Substitutions in a minibinder for a Pedobacter YbjN protein

The target is a YbjN domain-containing protein from Pedobacter sp.

Target sequence: MVPNKILEAQAFWSHEQELADKDSISQIAAQFSGIPPIHDHEGSLTLTTSYLSINGETDLIIQLTDIDQLYLGFDDVYRRNFIKNFGLTCQPLRITYSNSLKAEVVYIIADYNFVGCAMTEQLFNQIHDLLS

Starting binder: QEEERIFYLRQFLRFLRQHFEEFLDVDFTAVEIRELKEILEMILRFFNDKLTDAERAMLRRLIRRLSAKRGSRNGRGRWGRFVRFPRQ

Co-folded model of the target and the binder:
């Protein structure tokens, strides 16, 4: 049975581990409105009733039942200066998930544009609703 | 290349001018205040000759106002939303 698609977007994303080494120049560049947020990967995001995927040069797939935590906002890893306007118009989605082998943390920004990234909050809300 | 960077810098400065007091009302952490000040100081250092007198004055005023702010322990505001799911 093929899961139903709920949401599609273009996404920027990073593994937690990839964000530790971002330099000051990259952070200054992110403040300019025409430059993407700090990110390591990008691709086409699909949310279904069963999984979240982002497909690009590097793929991400997360089974929804593996998700331990959702957080919409900034933390010590994905900081406000990674996004234009010091994060006033856009917040990342942090997903913590695990299987029997390991735990993972990723940061996702969906449909980033000159206004903000409202799809990121919609993604949070949809996943929350599916898992509630 | 340089003209493109100056264009985007002007967009950022316009955002700051338009939202100056709203920006200062954000409940930034001490770390966030420090990082923001560093960015503003680097703009003044590297782009000083490209800025107007009004833009330089605005940036210096913002740095002073940020220096007077007390950082929160948590920069949550209305945008930090957290959900944890129990394991089944």
């Amino acid at each position: 049975m093929v899961p139903n698609k709920i949401l599609e977007a273009q996404a920027f994303w990073s593994h937690e581990q990839e964000l530790a080494d971002k330099d000051s120049i990259s952070q200054i560049a992110a403040q300019f409105s025409g430059i993407p947020p700090i990110h390591d990967h990008e691709g086409s995001l699909t949310l279904t009733t069963s999984y979240l995927s982002i497909n690009g040069e590097t793929d991400l797939i997360i089974q929804l039942t593996d998700i331990d935590q959702l957080y919409l906002g900034f933390d010590d890893v994905y900081r406000r200066n990674f996004i234009k306007n010091f994060g006033l118009t856009c917040q990342p989605l942090r997903i913590t998930y695990s299987n029997s082998l390991k735990a993972e943390v990723v940061y996702i920004i969906a449909d980033y544009n000159f206004v903000g990234c409202a799809m990121t909050e919609q993604l949070f809300n949809q996943i929350h609703d599916l898992l509630s | 290349q340089e003209e493109e960077r100056i264009f985007y810098l002007r967009q950022f400065l316009r955002f700051l001018r338009q939202h100056f007091e709203e920006f200062l009302d954000v409940d930034f952490t001490a770390v966030e205040i420090r990082e923001l000040k560093e960015i503003l100081e680097m703009i003044l250092r590297f782009f000083n000759d490209k800025l107007t007198d009004a833009e330089r004055a605005m940036l210096r005023r913002l740095i002073r106002r940020l220096s007077a702010k007390r950082g929160s322990r948590n920069g949550r505001g209305r945008w930090g939303r957290f959900v944890r799911f129990p394991r089944q």

None of these binders has been made or tested; all structures and binding effects are predictions.

We begin with M42→K and R81→K in the binder. Against the starting design, the predicted binding outcome is a wash. K42 still rests on target I28 and adds a hydrogen bond to S24. K81 keeps arginine's backbone pairing with target L72 and salt bridge to E121, but loses the hydrogen bond to N125. We keep neither.

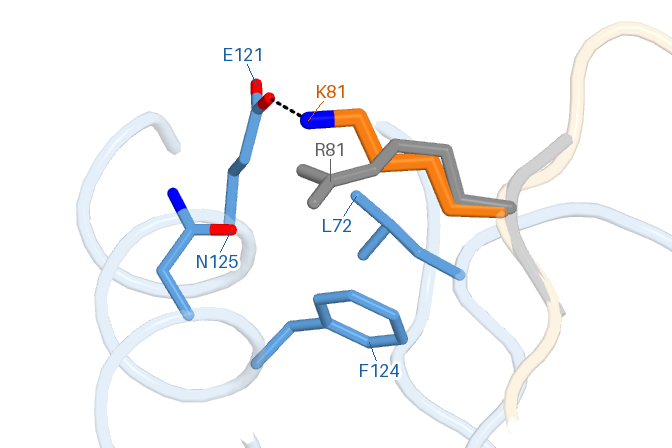
R81→K near target L72, E121, F124 and N125, with the old side chain gray, the new one orange and target residues blue. Here and below, any dashes link polar atoms that lie close in one sampled model; a bond that most other predictions lack is treated as absent in the text.

With F23→S and F28→R, the modelled interface is plausibly less stable. Both phenylalanines lie against target F86, with F23 also reaching L88 and F28 reaching R80. The variant has no reliable placement, but removing both rings may strip this greasy patch of its cover.

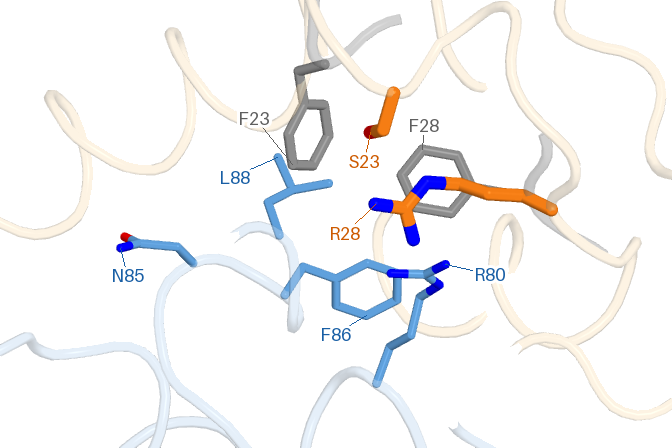
F23→S and F28→R, laid onto the earlier pose, with target R80, N85, F86 and L88.

For M42→E with R87→S, affinity is estimated to be close to that of the starting design. Glutamate touches target I28, as methionine and lysine do. Serine gives up a salt bridge to target D68 and hydrogen bonds to S98, which suggests these are dispensable.

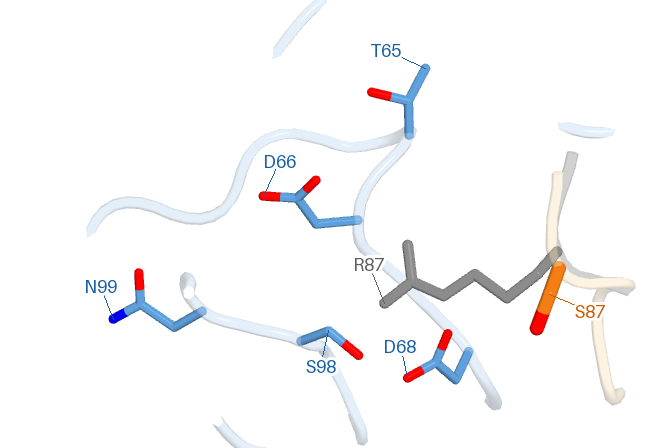
R87→S with target D66, D68 and S98.

Next come L36→A and R84→L, whose computed effect on binding is negligible. Alanine still reaches target F86, and position 84 only grazes target Q69 before and after. Binder F28 and E32 lose touch with F86 while F12 gains it, perhaps an even trade.

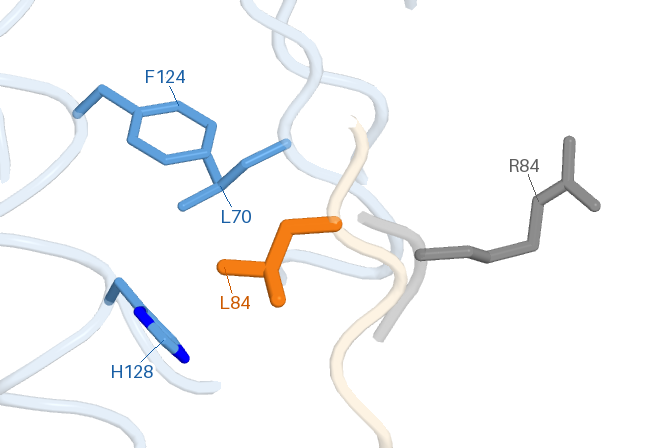
R84→L, the old binder laid onto the new pose, with target L70, F124 and H128.

With F12→V, G80→A and R84→L, predicted engagement of the target wanes. No dependable pose emerges, and the original residues hardly touch the target, so contacts explain little. Since R84→L was tolerated earlier, suspicion falls on the other two.

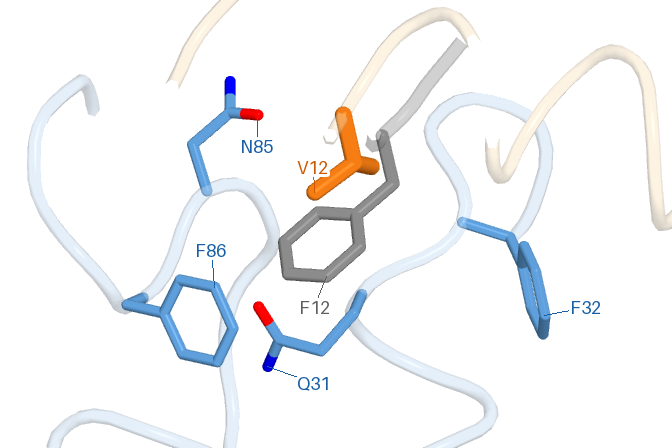
F12→V with target Q31, F32, N85 and F86.

For L9→F, L36→R and G80→E, the predicted outcome is a loss, again without a trustworthy pose. The leucines contact target F32 and F86 respectively, and G80 skims the strand around target L72. Charge beside F86, or a side chain replacing a flexible glycine, could be costly, but we cannot separate them.

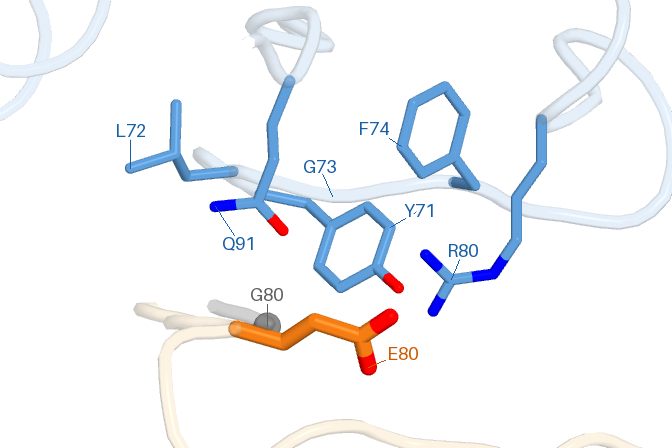
G80→E with target Y71, L72, G73 and Q91.

After E32→Q, W79→R and R87→E, the modelled interface is plausibly as stable as before. Glutamine stays against target R80 without the salt bridge or the F86 contact. Position 79 lets go of target L88 and Q91, and position 87 of D68 and S98. Those contacts appear expendable here.

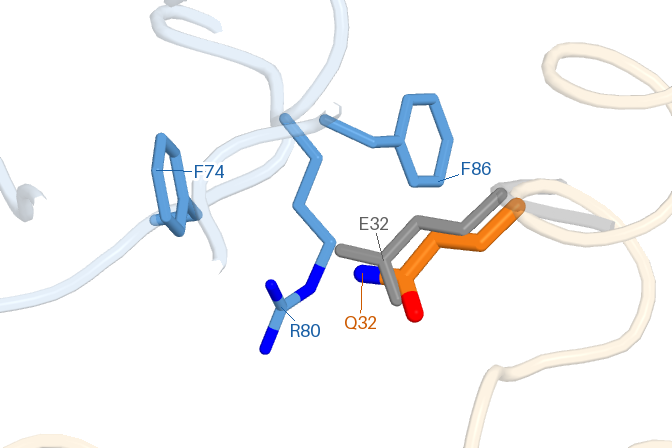
E32→Q with target F74, R80 and F86.

The F12→M and E32→Y variant has a lower estimated affinity than the starting design. Its pose is uncertain. F12 only brushes target Q31 and N85, while E32 pairs with R80. Because glutamine was tolerated at 32, tyrosine's bulk or the missing ring at 12 seems a likelier cause than lost charge.

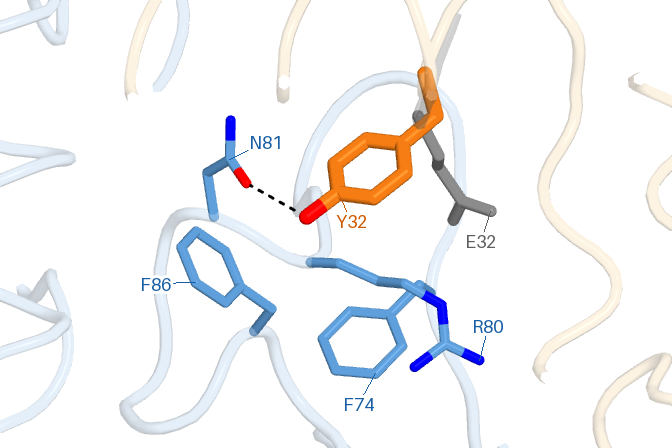
E32→Y with target F74, R80, N81 and F86.

Now take F15→R with E32→D, whose computed effect is unfavorable. No convincing pose results. Arginine replaces a ring lying on target N85, L88 and T89, and aspartate keeps the charge that faces R80 but shortens its reach. Either could matter.

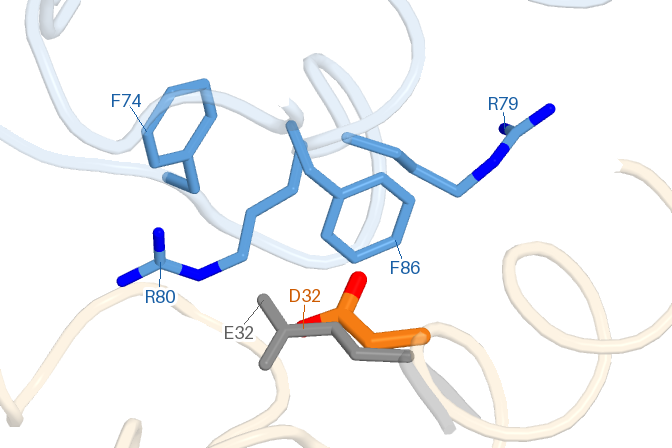
E32→D with target R79, R80 and F86.

With F28→W, L36→A and P86→R, predicted engagement intensifies. Tryptophan offers a broader ring to the same target residues, R80 and F86. A36 stays on F86, and position 86 has no lasting contact in either form. Binder F12, H19 and V26 also gain contacts with target F86, L88 and R80 respectively. The larger ring is an appealing explanation, though it is not isolated. All three carry forward in the best design so far.

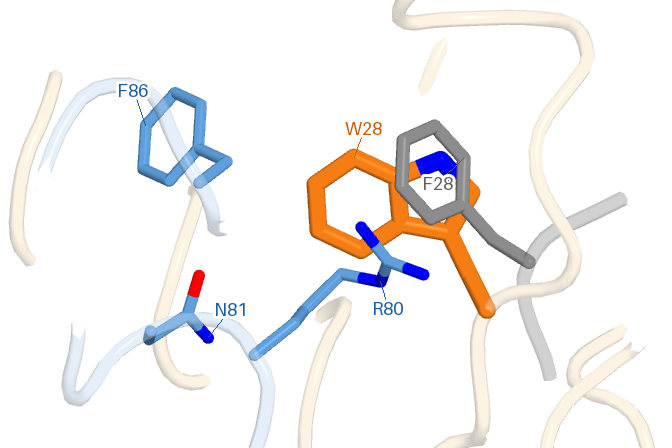
F28→W with target R80, N81 and F86.

On that background, F23→T and R84→D give a predicted gain. Threonine keeps target L88 but gives up N85 and F86, while aspartate touches target Q69 as arginine did. Binder V26 now reaches L88, and F85 and R86 settle against target D68. That rearrangement may help, and it seems position 23 needs no ring. We keep both.

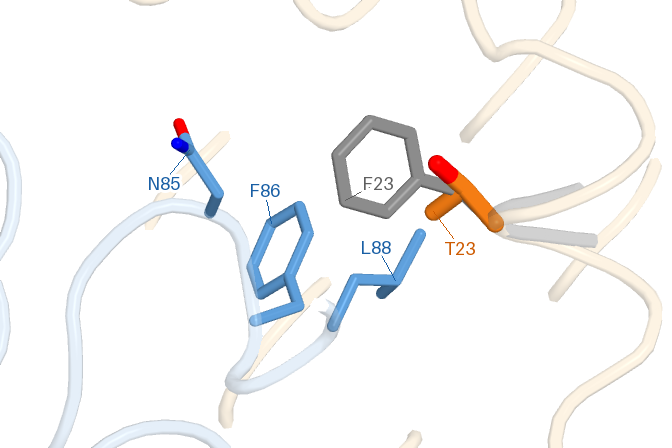
F23→T with target N85, F86 and L88.

After E22→Y and E32→L, the modelled interface is plausibly far less stable than in the best design so far. Tyrosine turns a glancing touch on target L88 into real packing. Leucine stays against target R79 and R80, but the hydrogen bonds to R80's backbone and to N81 disappear. Placing a nonpolar group in this polar spot may be the cost, although Y22 could share the blame.

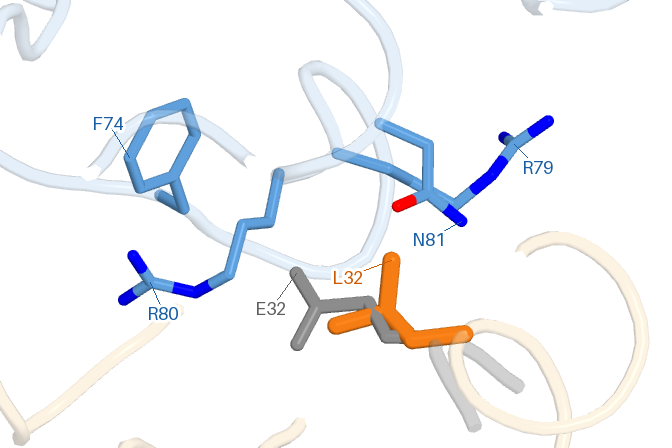
E32→L with target R79, R80 and N81.

For G77→S with V83→I, estimated affinity is higher than that of the best design so far. Position 77 trades a backbone hydrogen bond to target Y71 for packing on it and a hydrogen bond to R94. Isoleucine preserves the backbone pairing with target L70, and its extra carbon may fit more snugly against F124 and H128. Both carry forward, with the credit undivided.

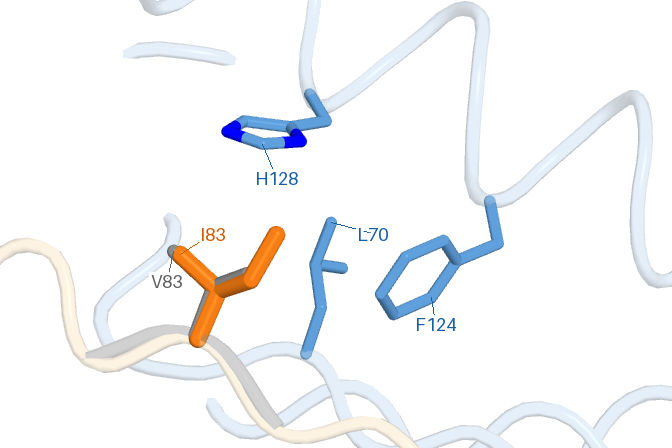
V83→I with target L70, F124 and H128.

The computed effect of F15→L with W28→Y is strongly unfavorable. Leucine retains target N85 and T89 but misses L88, while tyrosine still meets R80 and F86. Binder L16 and T23 also come away from F86, and V26 from L88. Shrinking both side chains probably loosens this hydrophobic cluster.

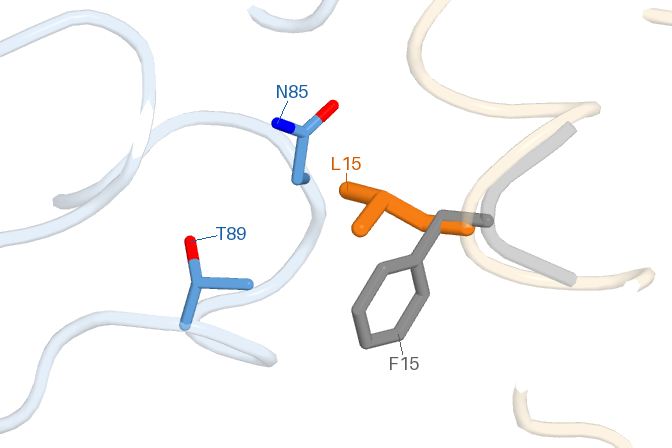
F15→L, the old binder laid onto the new pose, with target N85 and T89.

With R76→I and F85→Y, predicted engagement holds about steady. Isoleucine packs on target Y71, giving up a salt bridge to E16 and a backbone hydrogen bond to R94, but also relieving a like-charge approach to R94. Tyrosine keeps phenylalanine's contacts and adds a hydrogen bond to target H128. Gains and losses may cancel, and we keep neither.

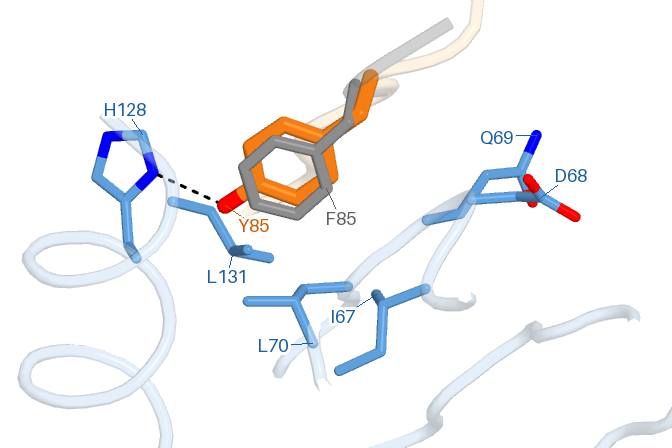
F85→Y with target I67, D68, L70, H128 and L131.

For L9→Y, V26→I and F85→L, the predicted outcome is a loss against the best design so far. Y9 stays on target F32, and I26 on R80 and L88. L85 holds target I67, D68, L70 and L131 but no longer reaches H128. Since tyrosine was tolerated there, a ring may matter, though the other substitutions could contribute.

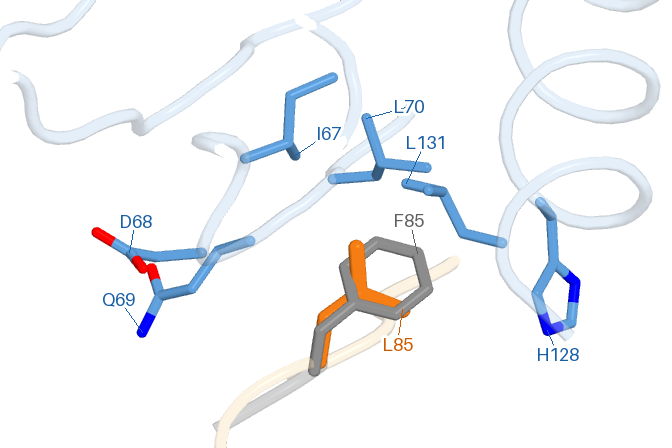
F85→L with target I67, D68, L70, H128 and L131.

The best design overall combines F23→T, F28→W, L36→A, G77→S, V83→I, R84→D and P86→R. It is predicted to bind far better than the starting design, with a confidently modelled interface.

Final binder: QEEERIFYLRQFLRFLRQHFEETLDVDWTAVEIREAKEILEMILRFFNDKLTDAERAMLRRLIRRLSAKRGSRNGRSRWGRFIDFRRQ

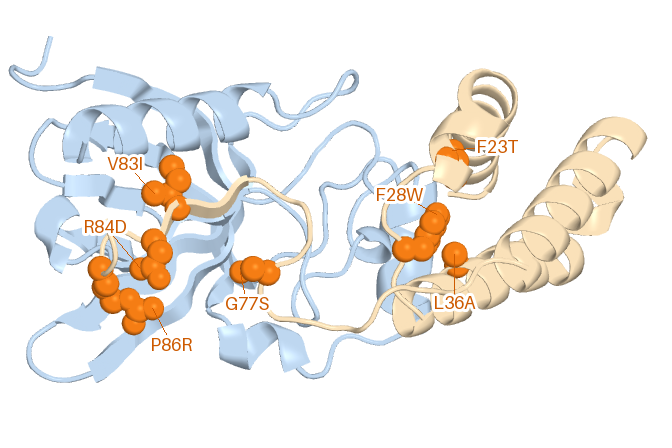
The final complex, with the target pale blue, the binder pale orange and side chains that differ from the start as orange spheres.

So what does this target want? The predictions favor hydrophobic cover for target F86 and L88, with large rings at binder positions 15 and 28, supported by F12, L16 and V26. Smaller residues suffice at 23 and 36. Binder Y8, L9 and I43 cover target F32. Beside target R79, R80 and N81, they favor glutamate at 32, with glutamine tolerated in the starting design.

They also favor a binder strand pairing its backbone with target D68, L70 and L72. It carries a positive residue at 81 for target E121, a branched hydrophobic residue at 83 for F124 and H128, and an aromatic ring at 85. Serine at 77 suits target Y71 and R94, while binder positions 42, 76, 79 and 87 look permissive.

The substitutions to avoid are those that shrink or charge the side chains at 15 and 28, put leucine or tyrosine at 32, or replace F12 or G80. Each was seen only alongside other substitutions, so these cautions remain inferences from the predictions.